# Reading the interface of a minibinder for Rap1 GTPase-GDP dissociation stimulator 1

Target sequence: MDNLSDTLKKLKITAADRTEGSLEGCLDCLLQALAQNNAETSEKIQGSGILQLFANLLTPQASCTAKVADIIAEVAKNEFMRIPCVDAGLISPLVQLLNSKDQEVLLQTGRALGNICYDSRKYQDIGDTFTTFKEL

Starting binder: MTKEELKEVGREMVELVKQGEIEKAVEIYEEVARKTGREDVYKILGPVVLKMAKKAAKEGNYKPFLNLFVGIYRN

Structure prediction before any mutation:
Amino acid sequence: MDNLSDTLKKLKITAADRTEGSLEGCLDCLLQALAQNNAETSEKIQGSGILQLFANLLTPQASCTAKVADIIAEVAKNEFMRIPCVDAGLISPLVQLLNSKDQEVLLQTGRALGNICYDSRKYQDIGDTFTTFKEL
Amino acid sequence: MTKEELKEVGREMVELVKQGEIEKAVEIYEEVARKTGREDVYKILGPVVLKMAKKAAKEGNYKPFLNLFVGIYRN
């Protein structure tokens, strides 16, 4: 059985239960899979529907927030995943994390936003998503 | 650019903002965007980066800004 496929299934269950120990292990597996083959892993993450769950996990209080942001940053290295990240609703929670005092959270949030916004001329409407933050 | 090089530039940007040298701080940020091939990131996130640098300079708490800055440009 595909370990990545099992990890994605377990993540959907674990995210609903907010069980931190099991969640952390699944997130570590995703990071390892992205390091081995980003394109294949990103495609499976998109197909699984897990990106929308990441929006719910990007909270300042969660211990796994930096790992979730790290995964998003790695996924967004793939140019074909940048619009899917936007469509999954990841920009708003990432922008909210800019107020975090956790140094690792800020590092990974910066990576995620920078990668999502890379080569933005192809994806003109991404710029409009930051309008609210500009007014701050 | 390395993490350490980015931190050094970020500190310089915040010091320039602290001294009221806003235009010079922007010039440094624009050069980083050009050196890293991330001019499109500058167009979208430049105002955010400048705002966070101003906040860091005003509050005297630079580490949040430095980590954000490194993250945006490290990849």
């Amino acid at each position: 059985m595909d370990n990545l496929s099992d990890t994605l299934k377990k993540l959907k269950i674990t995210a609903a239960d907010r069980t931190e120990g099991s969640l952390e292990g699944c997130l570590d597996c995703l990071l390892q899979a992205l390091a081995q083959n980003n394109a294949e892993t990103s495609e499976k993450i998109q197909g699984s529907g897990i990106l929308q769950l990441f929006a719910n996990l990007l909270t300042p209080q969660a211990s796994c927030t930096a790992k979730v942001a790290d995964i998003i940053a790695e996924v967004a290295k793939n140019e074909f995943m940048r619009i899917p990240c936007v469509d999954a609703g990841l920009i708003s929670p990432l922008v909210q994390l800019l107020n975090s005092k956790d140094q690792e959270v800020l590092l990974q949030t910066g990576r995620a936003l920078g990668n999502i916004c890379y080569d933005s001329r192809k994806y003109q409407d991404i710029g409009d998503t930051f309008t609210t933050f500009k007014e701050l | 650019m390395t993490k350490e090089e980015l931190k050094e530039v970020g500190r310089e940007m915040v010091e320039l903002v602290k001294q009221g040298e806003i235009e010079k701080a922007v010039e440094i940020y624009e050069e980083v965007a050009r050196k890293t091939g991330r001019e499109d990131v500058y167009k979208i996130l430049g105002p955010v980066v400048l705002k966070m640098a101003k906040k860091a300079a005003k509050e005297g708490n630079y580490k949040p800004f430095l980590n954000l800055f490194v993250g945006i440009y490290r990849n």

The target was Rap1 GTPase-GDP dissociation stimulator 1, possibly a single domain of it, and the binder was a helical protein of 75 residues. The site lay mostly on target helices, taking in Lys77, much of the stretch from Leu98 to Arg121, Phe130 and Phe133, along with Leu136 in a loop.

Nothing here was measured: the structures were predicted, and each outcome came from comparing the modelled interfaces. Every variant was built on and judged against the best binder so far, called the working design. The starting binder could not be placed reliably on the target.

## Binder helices 3 and 4 across the site

The first variant, p.Leu45Val + p.Lys51Arg, had lower predicted affinity than the start. Both swaps lay in binder helix 3, one shortening a hydrophobic side chain and the other retaining a positive charge. Neither binder had a dependable pose, so contacts could not explain the difference, and the start remained the working design.

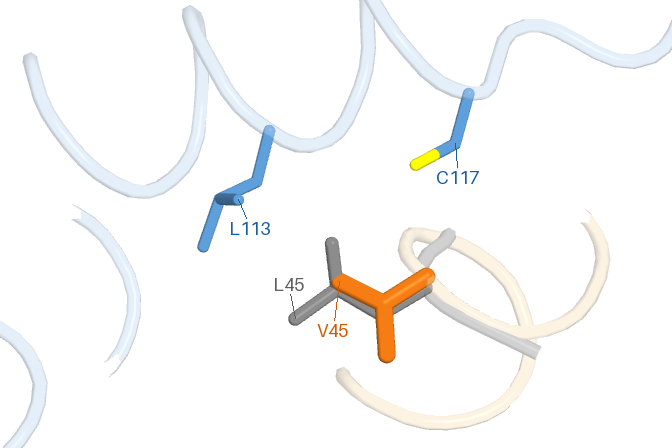
The p.Leu45Val swap near target Leu113 and Cys117, with the old binder laid onto the new pose, the old side chain gray, the new one orange and target residues blue. Only one of the repeated predictions is pictured each time, with dashes for its possible hydrogen bonds; the text follows the consensus of the predictions, so the two can differ.

With p.Lys7Val + p.Lys63Glu, predicted affinity was far higher, and this became the working design. The binder now had a defined pose, yet Val7 in helix 1 made no consistent target contact and Glu63 in helix 4 only grazed target Gln103. Removing positive charge may have helped beside a site bearing Arg111 and Arg121, but such sparse contacts did not account for the gain.

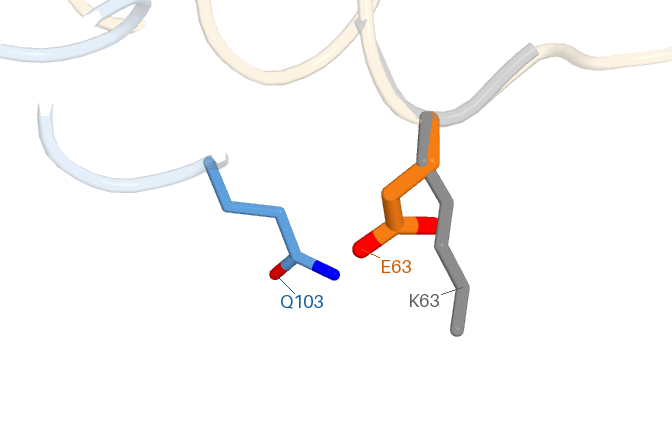
The p.Lys63Glu swap beside target Gln103.

The variant p.Leu45Ile + p.Met52Gln + p.Ile72Val lowered predicted affinity and was set aside. Binder Leu45 had rested against target Leu113 and Cys117, whereas Ile45 met target Leu98. Gln52 hydrogen-bonded to the backbone of Leu98, which Met52 had only brushed, and Val72 kept its predecessor's contact with target Gly110. Binder Val48 moved from target Phe133 to Leu98, and binder Asn75 lost a backbone hydrogen bond to target Arg111. Helix 3 seemed to have shifted to a poorer fit.

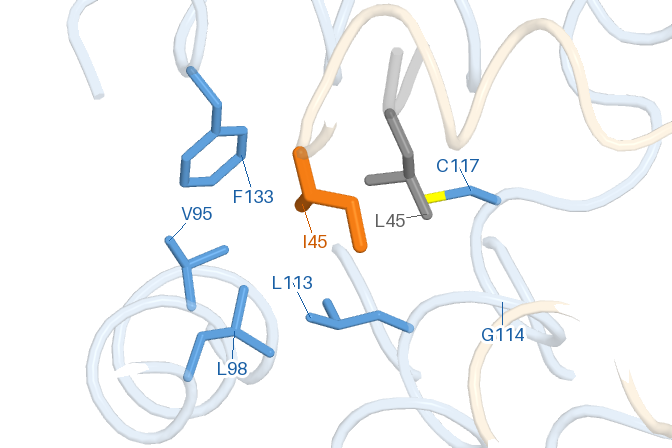
The p.Leu45Ile swap among target Leu98, Leu113, Cys117 and Phe133.

For p.Met52Gln + p.Leu68Ile, predicted affinity came out higher, and both swaps were carried forward. Binder Leu68 had lain against target Leu98; Ile68 reached target Leu106 as well. Isoleucine branches closer to the backbone, which may have suited this pair of leucines. Gln52 made only light contact with target Leu98 and Asn99. Binder Ile44 gained target Phe133, although binder Val41, Val48 and Asn67 each lost some packing. Neither swap could be credited alone.

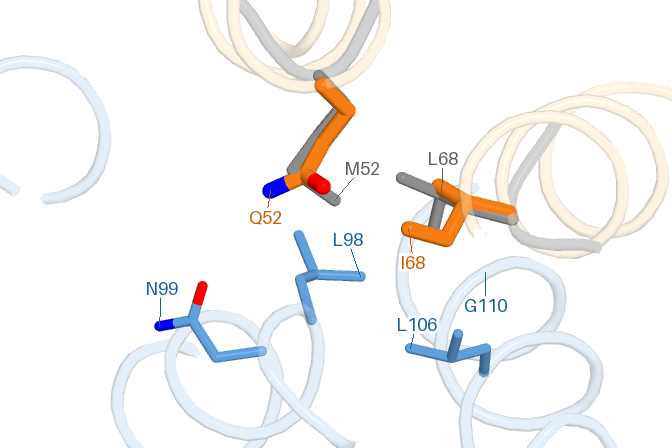
The p.Leu68Ile and p.Met52Gln swaps with target Leu98, Asn99, Leu106 and Gly110.

Next, p.Ile44Lys + p.Leu45Phe gave much lower predicted affinity and was discarded. Binder Ile44 and Leu45 had together covered target Leu113, Cys117, Phe130 and Phe133, and the variant had no reliable pose. A charged lysine is costly to bury against such a hydrophobic patch, and the phenylalanine ring may have crowded it further.

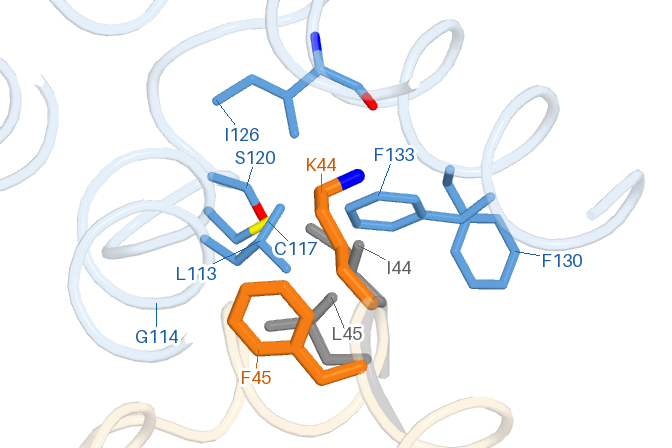
The p.Ile44Lys and p.Leu45Phe swaps near target Leu113, Cys117, Phe130 and Phe133, with the variant laid onto the earlier design's pose.

The pair p.Gly37His + p.Ile72Trp also sent predicted affinity far lower, leaving the working design unchanged. Binder Gly37, in a loop, had skimmed target Tyr118, and binder Ile72 had sat against target Gly110. No dependable pose survived. Contact with a glycine means a close approach to the backbone, so tryptophan may have been too large; the loop may also have needed the flexibility of its own glycine.

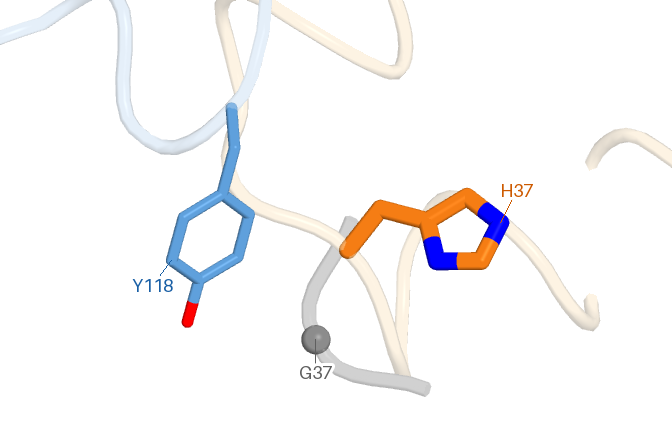
The p.Gly37His swap near target Tyr118, with the variant laid onto the earlier design's pose.

## Along binder helix 3

With p.Gln52Leu + p.Lys55Arg, predicted affinity fell sharply, and the variant was dropped. Leu52 still brushed target Leu98 but no longer Asn99. Arg55 hydrogen-bonded to Asn99, which Lys55 had only grazed, and binder Ile44 picked up target Ile126. These contacts did not explain the loss, a reminder that an added hydrogen bond need not improve a design.

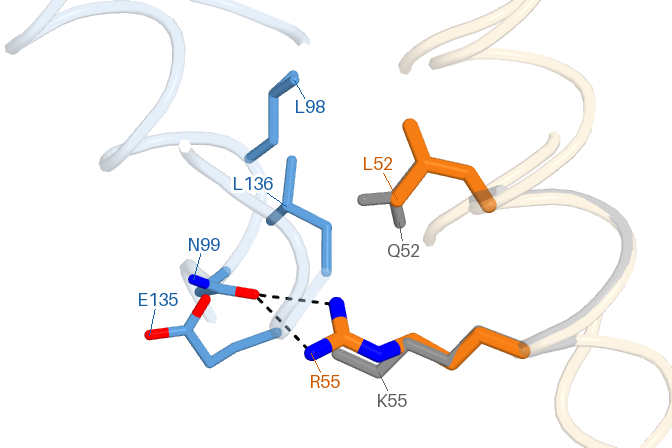
The p.Lys55Arg and p.Gln52Leu swaps near target Leu98, Asn99, Glu135 and Leu136, with the old binder laid onto the new pose.

The swaps p.Leu45Ile + p.Lys55Gly left predicted affinity far lower and were not kept. Ile45 met target Phe130 in place of Leu113, Cys117 and Phe133, while Gly55 lost the light touch on target Asn99. Binder Ile44 traded target Phe133 for Ile126, binder Asp40 lost its hydrogen bond to the backbone of target Ser120, and binder Pro64 left target Leu106. Isoleucine at 45 had again accompanied rearranged packing, though glycine may also have weakened the helix.

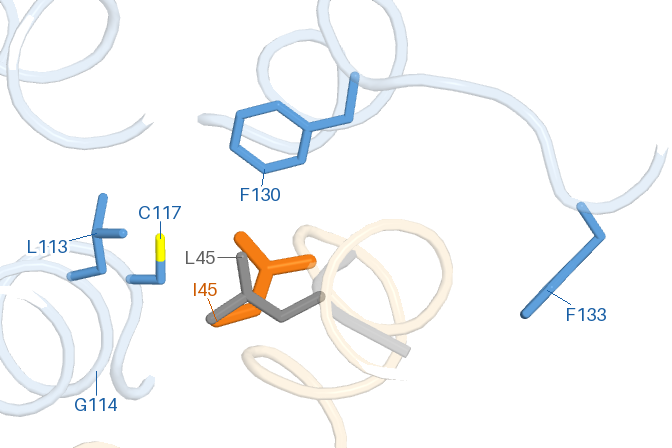
The p.Leu45Ile swap with target Leu113, Cys117, Phe130 and Phe133.

For p.Asp40Asn + p.Ile44Met + p.Pro64Thr, predicted affinity was much lower, so the working design stood. Binder Asp40 had hydrogen-bonded to target Ser120 and Arg121 and formed a salt bridge with the latter, while lying near the like charge of target Asp119. Asn40 gave up those bonds for one to the backbone of target Cys117. Met44 kept Cys117 but left target Phe130 and Phe133 for Ser120 and Tyr123, and binder Leu45 also lost Phe133. Thr64 stayed on target Leu106 and added a hydrogen bond to target Gln103, which apparently could not offset the losses.

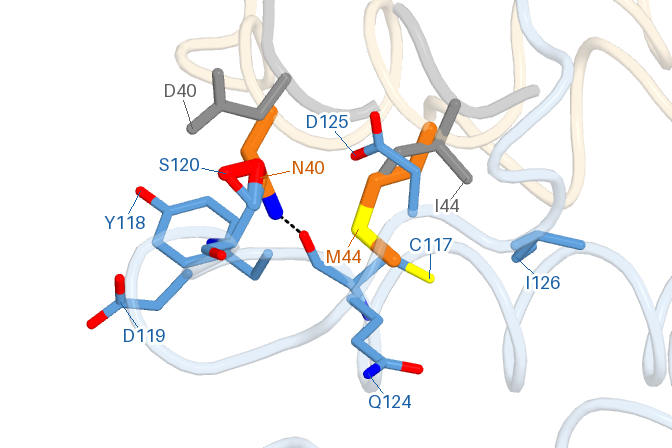
The p.Ile44Met and p.Asp40Asn swaps near target Cys117, Asp119, Ser120 and Ile126.

The combination p.Tyr29Leu + p.Asp40Gln + p.Ile44Ala raised predicted affinity and became the working design. Position 29, in binder helix 2, had no consistent target contact either way. Neutral Gln40 gave up the salt bridge but escaped the like charge of target Asp119 and still hydrogen-bonded to target Ser120 and the backbone of Arg121. Ala44 retained target Cys117 and Phe130, though not Phe133. Binder Arg38 gained a hydrogen bond to target Asn115, and binder Val41 settled against target Gly114. A smaller residue at 44 may have let the helix sit closer, but no swap was isolated.

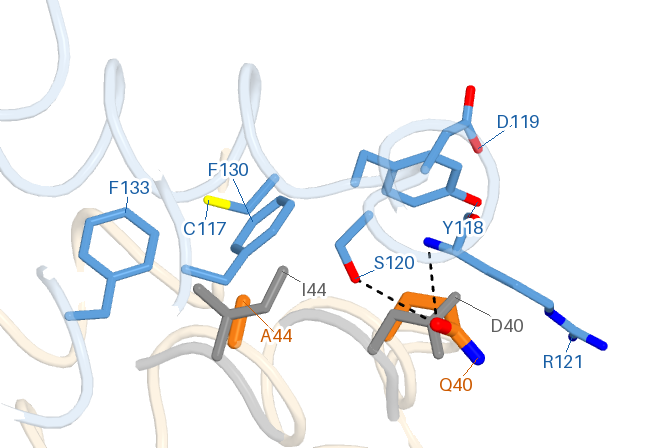
The p.Asp40Gln and p.Ile44Ala swaps with target Cys117, Asp119, Ser120, Arg121, Phe130 and Phe133.

## Binder helix 4 and target Gln103

Predicted affinity for p.Pro64Tyr + p.Asn67Asp was lower, and the variant was set aside. Tyr64 extended the proline's contact with target Leu106 to Lys101 and Gln103. Asp67, like Asn67, hydrogen-bonded to Gln103 and lay against target Leu107, while binder Glu63 lost its packing on Gln103. Placing a charge against a leucine may have cost more than the broader contact returned.

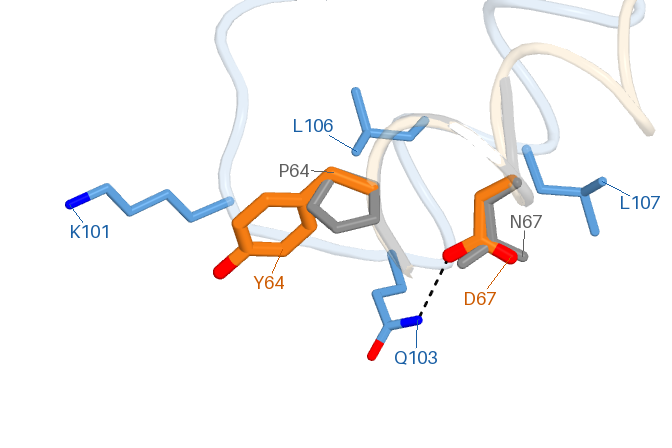
The p.Asn67Asp and p.Pro64Tyr swaps with target Lys101, Gln103, Leu106 and Leu107.

With p.Lys51Glu + p.Asn67Phe, predicted affinity was essentially unchanged, and the working design stayed. Binder Lys51 had lain along target Leu136 and hydrogen-bonded to its backbone; Glu51 merely brushed it. Phe67 replaced the hydrogen bond to target Gln103 with packing and kept target Leu107, while binder Glu63 and Pro64 lost theirs. Either the lost hydrogen bonds mattered little or the ring compensated.

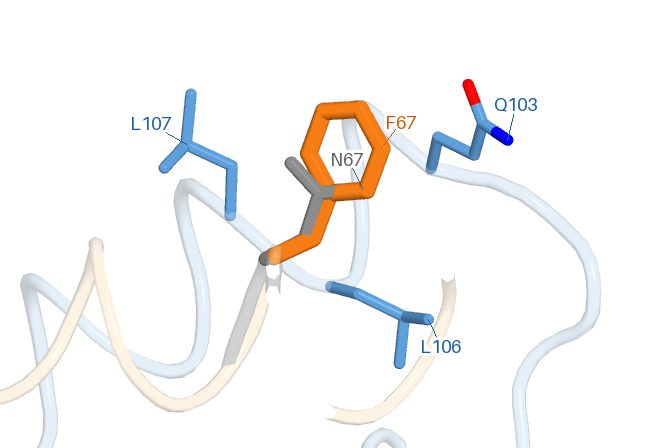
The p.Asn67Phe swap with target Gln103, Leu106 and Leu107.

## The hydrophobic middle and its edges

The variant p.Leu45Asn + p.Ile68Leu had far lower predicted affinity and was discarded. Binder Leu45 had engaged target Leu113, Cys117 and Phe133, and binder Ile68 had bridged target Leu98 and Leu106. The variant could not be placed reliably. Since Leu68 had been compatible with a pose earlier, the polar asparagine facing a hydrophobic patch was the likelier cause.

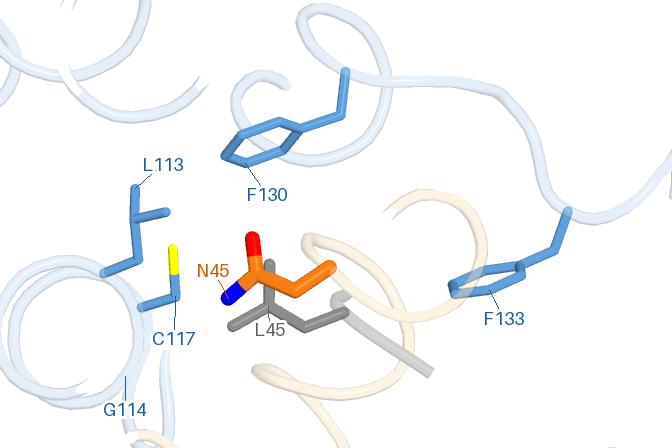
The p.Leu45Asn swap near target Leu113, Cys117, Phe130 and Phe133.

Under p.Leu45Phe + p.Glu63Met + p.Ile68Leu, predicted affinity dropped steeply, and none of the swaps was kept. Phe45 reached the same target residues as leucine had, but binder Ala44 lost target Cys117 and binder Gln40 lost hydrogen bonds to target Ser120 and Arg121. The ring may have propped that end of helix 3 away. Helix 4 also loosened, with Met63 only skimming target Gln103 and Leu68 missing target Leu106.

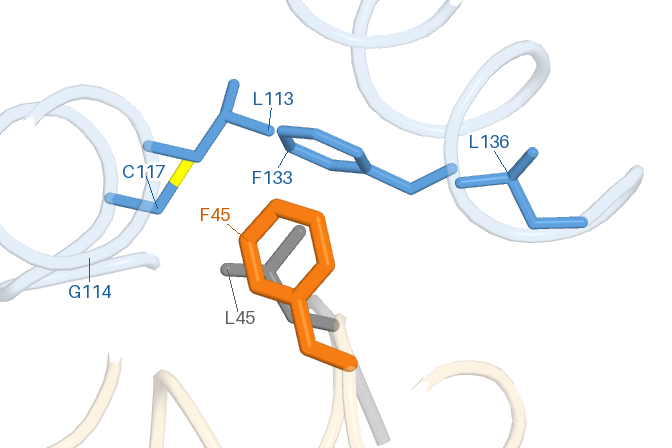
The p.Leu45Phe swap with target Leu113, Cys117, Phe133 and Leu136.

The pair p.Lys51Arg + p.Asn67Ala left predicted affinity about level and was not carried forward. Arg51 left target Leu136 for light contact with target Phe133 and Lys134. Ala67 lost the hydrogen bond to target Gln103 and only grazed that surface. Binder Glu63 exchanged its packing on Gln103 for a backbone hydrogen bond, and binder Pro64 lost target Leu106. The side-chain bonds from positions 51 and 67 again looked dispensable.

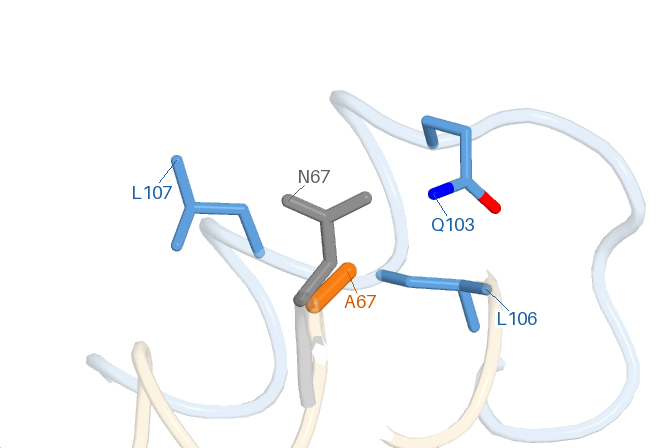
The p.Asn67Ala swap with target Gln103, Leu106 and Leu107.

For p.Leu45Gln + p.Asn75Ser, predicted affinity was much lower, and the working design was retained. No dependable pose remained. The binder's terminal Asn75 had only brushed target Lys77, Arg111 and Asn115, so suspicion fell on position 45, where an amide had again replaced the leucine facing target Leu113, Cys117 and Phe133.

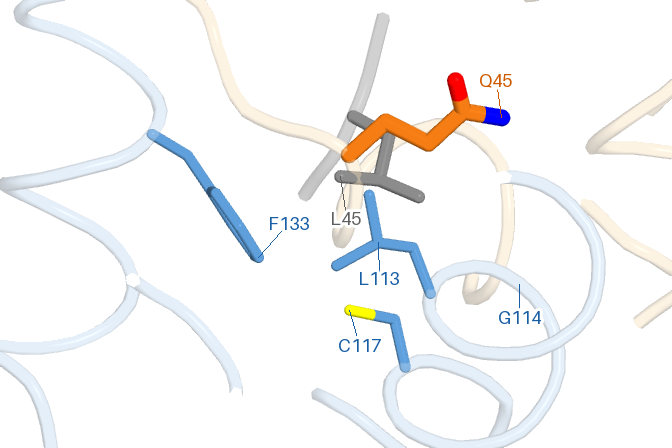
The p.Leu45Gln swap near target Leu113, Cys117 and Phe133, with the variant laid onto the earlier design's pose.

The swaps p.Glu63Asn + p.Val70Ile made little difference to predicted affinity and were not adopted. The shorter Asn63 touched target Gln103 more lightly than glutamate had, while the larger Ile70 firmed up valine's faint contact with target Leu107. The effects may have cancelled, but a negative charge at 63 did not appear essential.

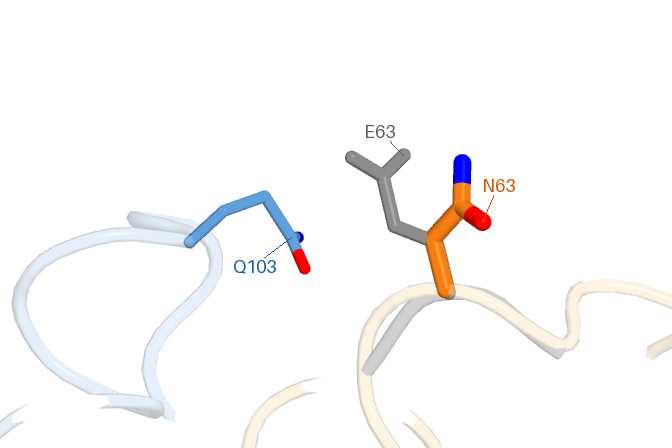
The p.Glu63Asn swap beside target Gln103.

With p.Glu63Ala + p.Asn67Trp, predicted affinity was far lower, and the variant was discarded. Binder Glu63 and Asn67 had both contacted target Gln103, and the variant had no reliable pose. Phenylalanine and alanine had been tolerated at 67, but tryptophan may have exceeded the space, or losing both polar partners of Gln103 may have been too much.

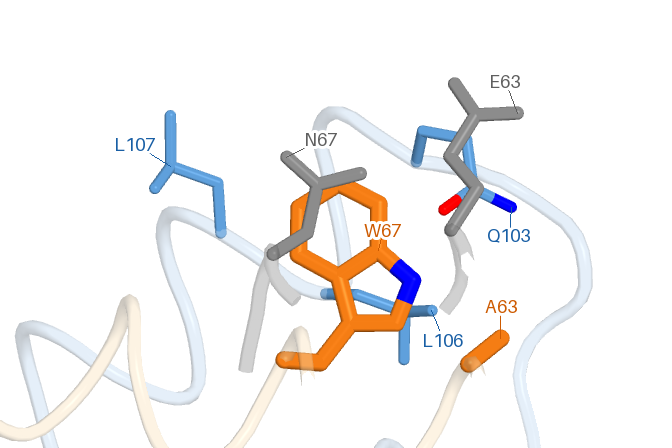
The p.Asn67Trp and p.Glu63Ala swaps near target Gln103, Leu106 and Leu107, with the variant laid onto the earlier design's pose.

## What the target wanted from a binder

The best design carried p.Lys7Val + p.Tyr29Leu + p.Asp40Gln + p.Ile44Ala + p.Met52Gln + p.Lys63Glu + p.Leu68Ile. Its predicted affinity was far higher than that of the start, and its interface was modelled with confidence.

Final binder: MTKEELVEVGREMVELVKQGEIEKAVEILEEVARKTGREQVYKALGPVVLKQAKKAAKEGNYEPFLNIFVGIYRN

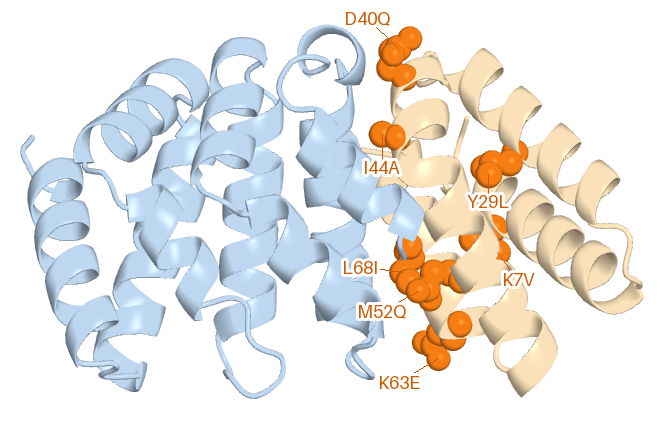
The final complex, with the target pale blue, the binder pale orange and side chains that differ from the start as orange spheres.

The predictions favored a hydrophobic center of modestly sized side chains. On binder helix 3, Leu45 met target Leu113, Cys117 and Phe133, flanked by Val41 on target Gly114, Ala44 on Cys117 and Phe130, and Val48 on Phe133. Every variant replacing Leu45 fared worse, though always in company with other swaps. On helix 4, Pro64 and Ile68 covered target Leu106, with Ile68 also on Leu98, and Ile72 lay against target Gly110.

At the edges, the models favored polar residues: neutral binder Gln40 by target Ser120 and Arg121, binder Arg38 by target Gly114 and Asn115, and glutamate or asparagine at binder position 63 by target Gln103. Binder positions 51 and 67 tolerated more variety.

The predictions argued against polar, β-branched or aromatic residues at binder position 45, lysine or methionine at 44, and tryptophan at 67 or 72, all inferred from combined swaps. They also gave little reward for extra contacts at the rim when the central packing was disturbed.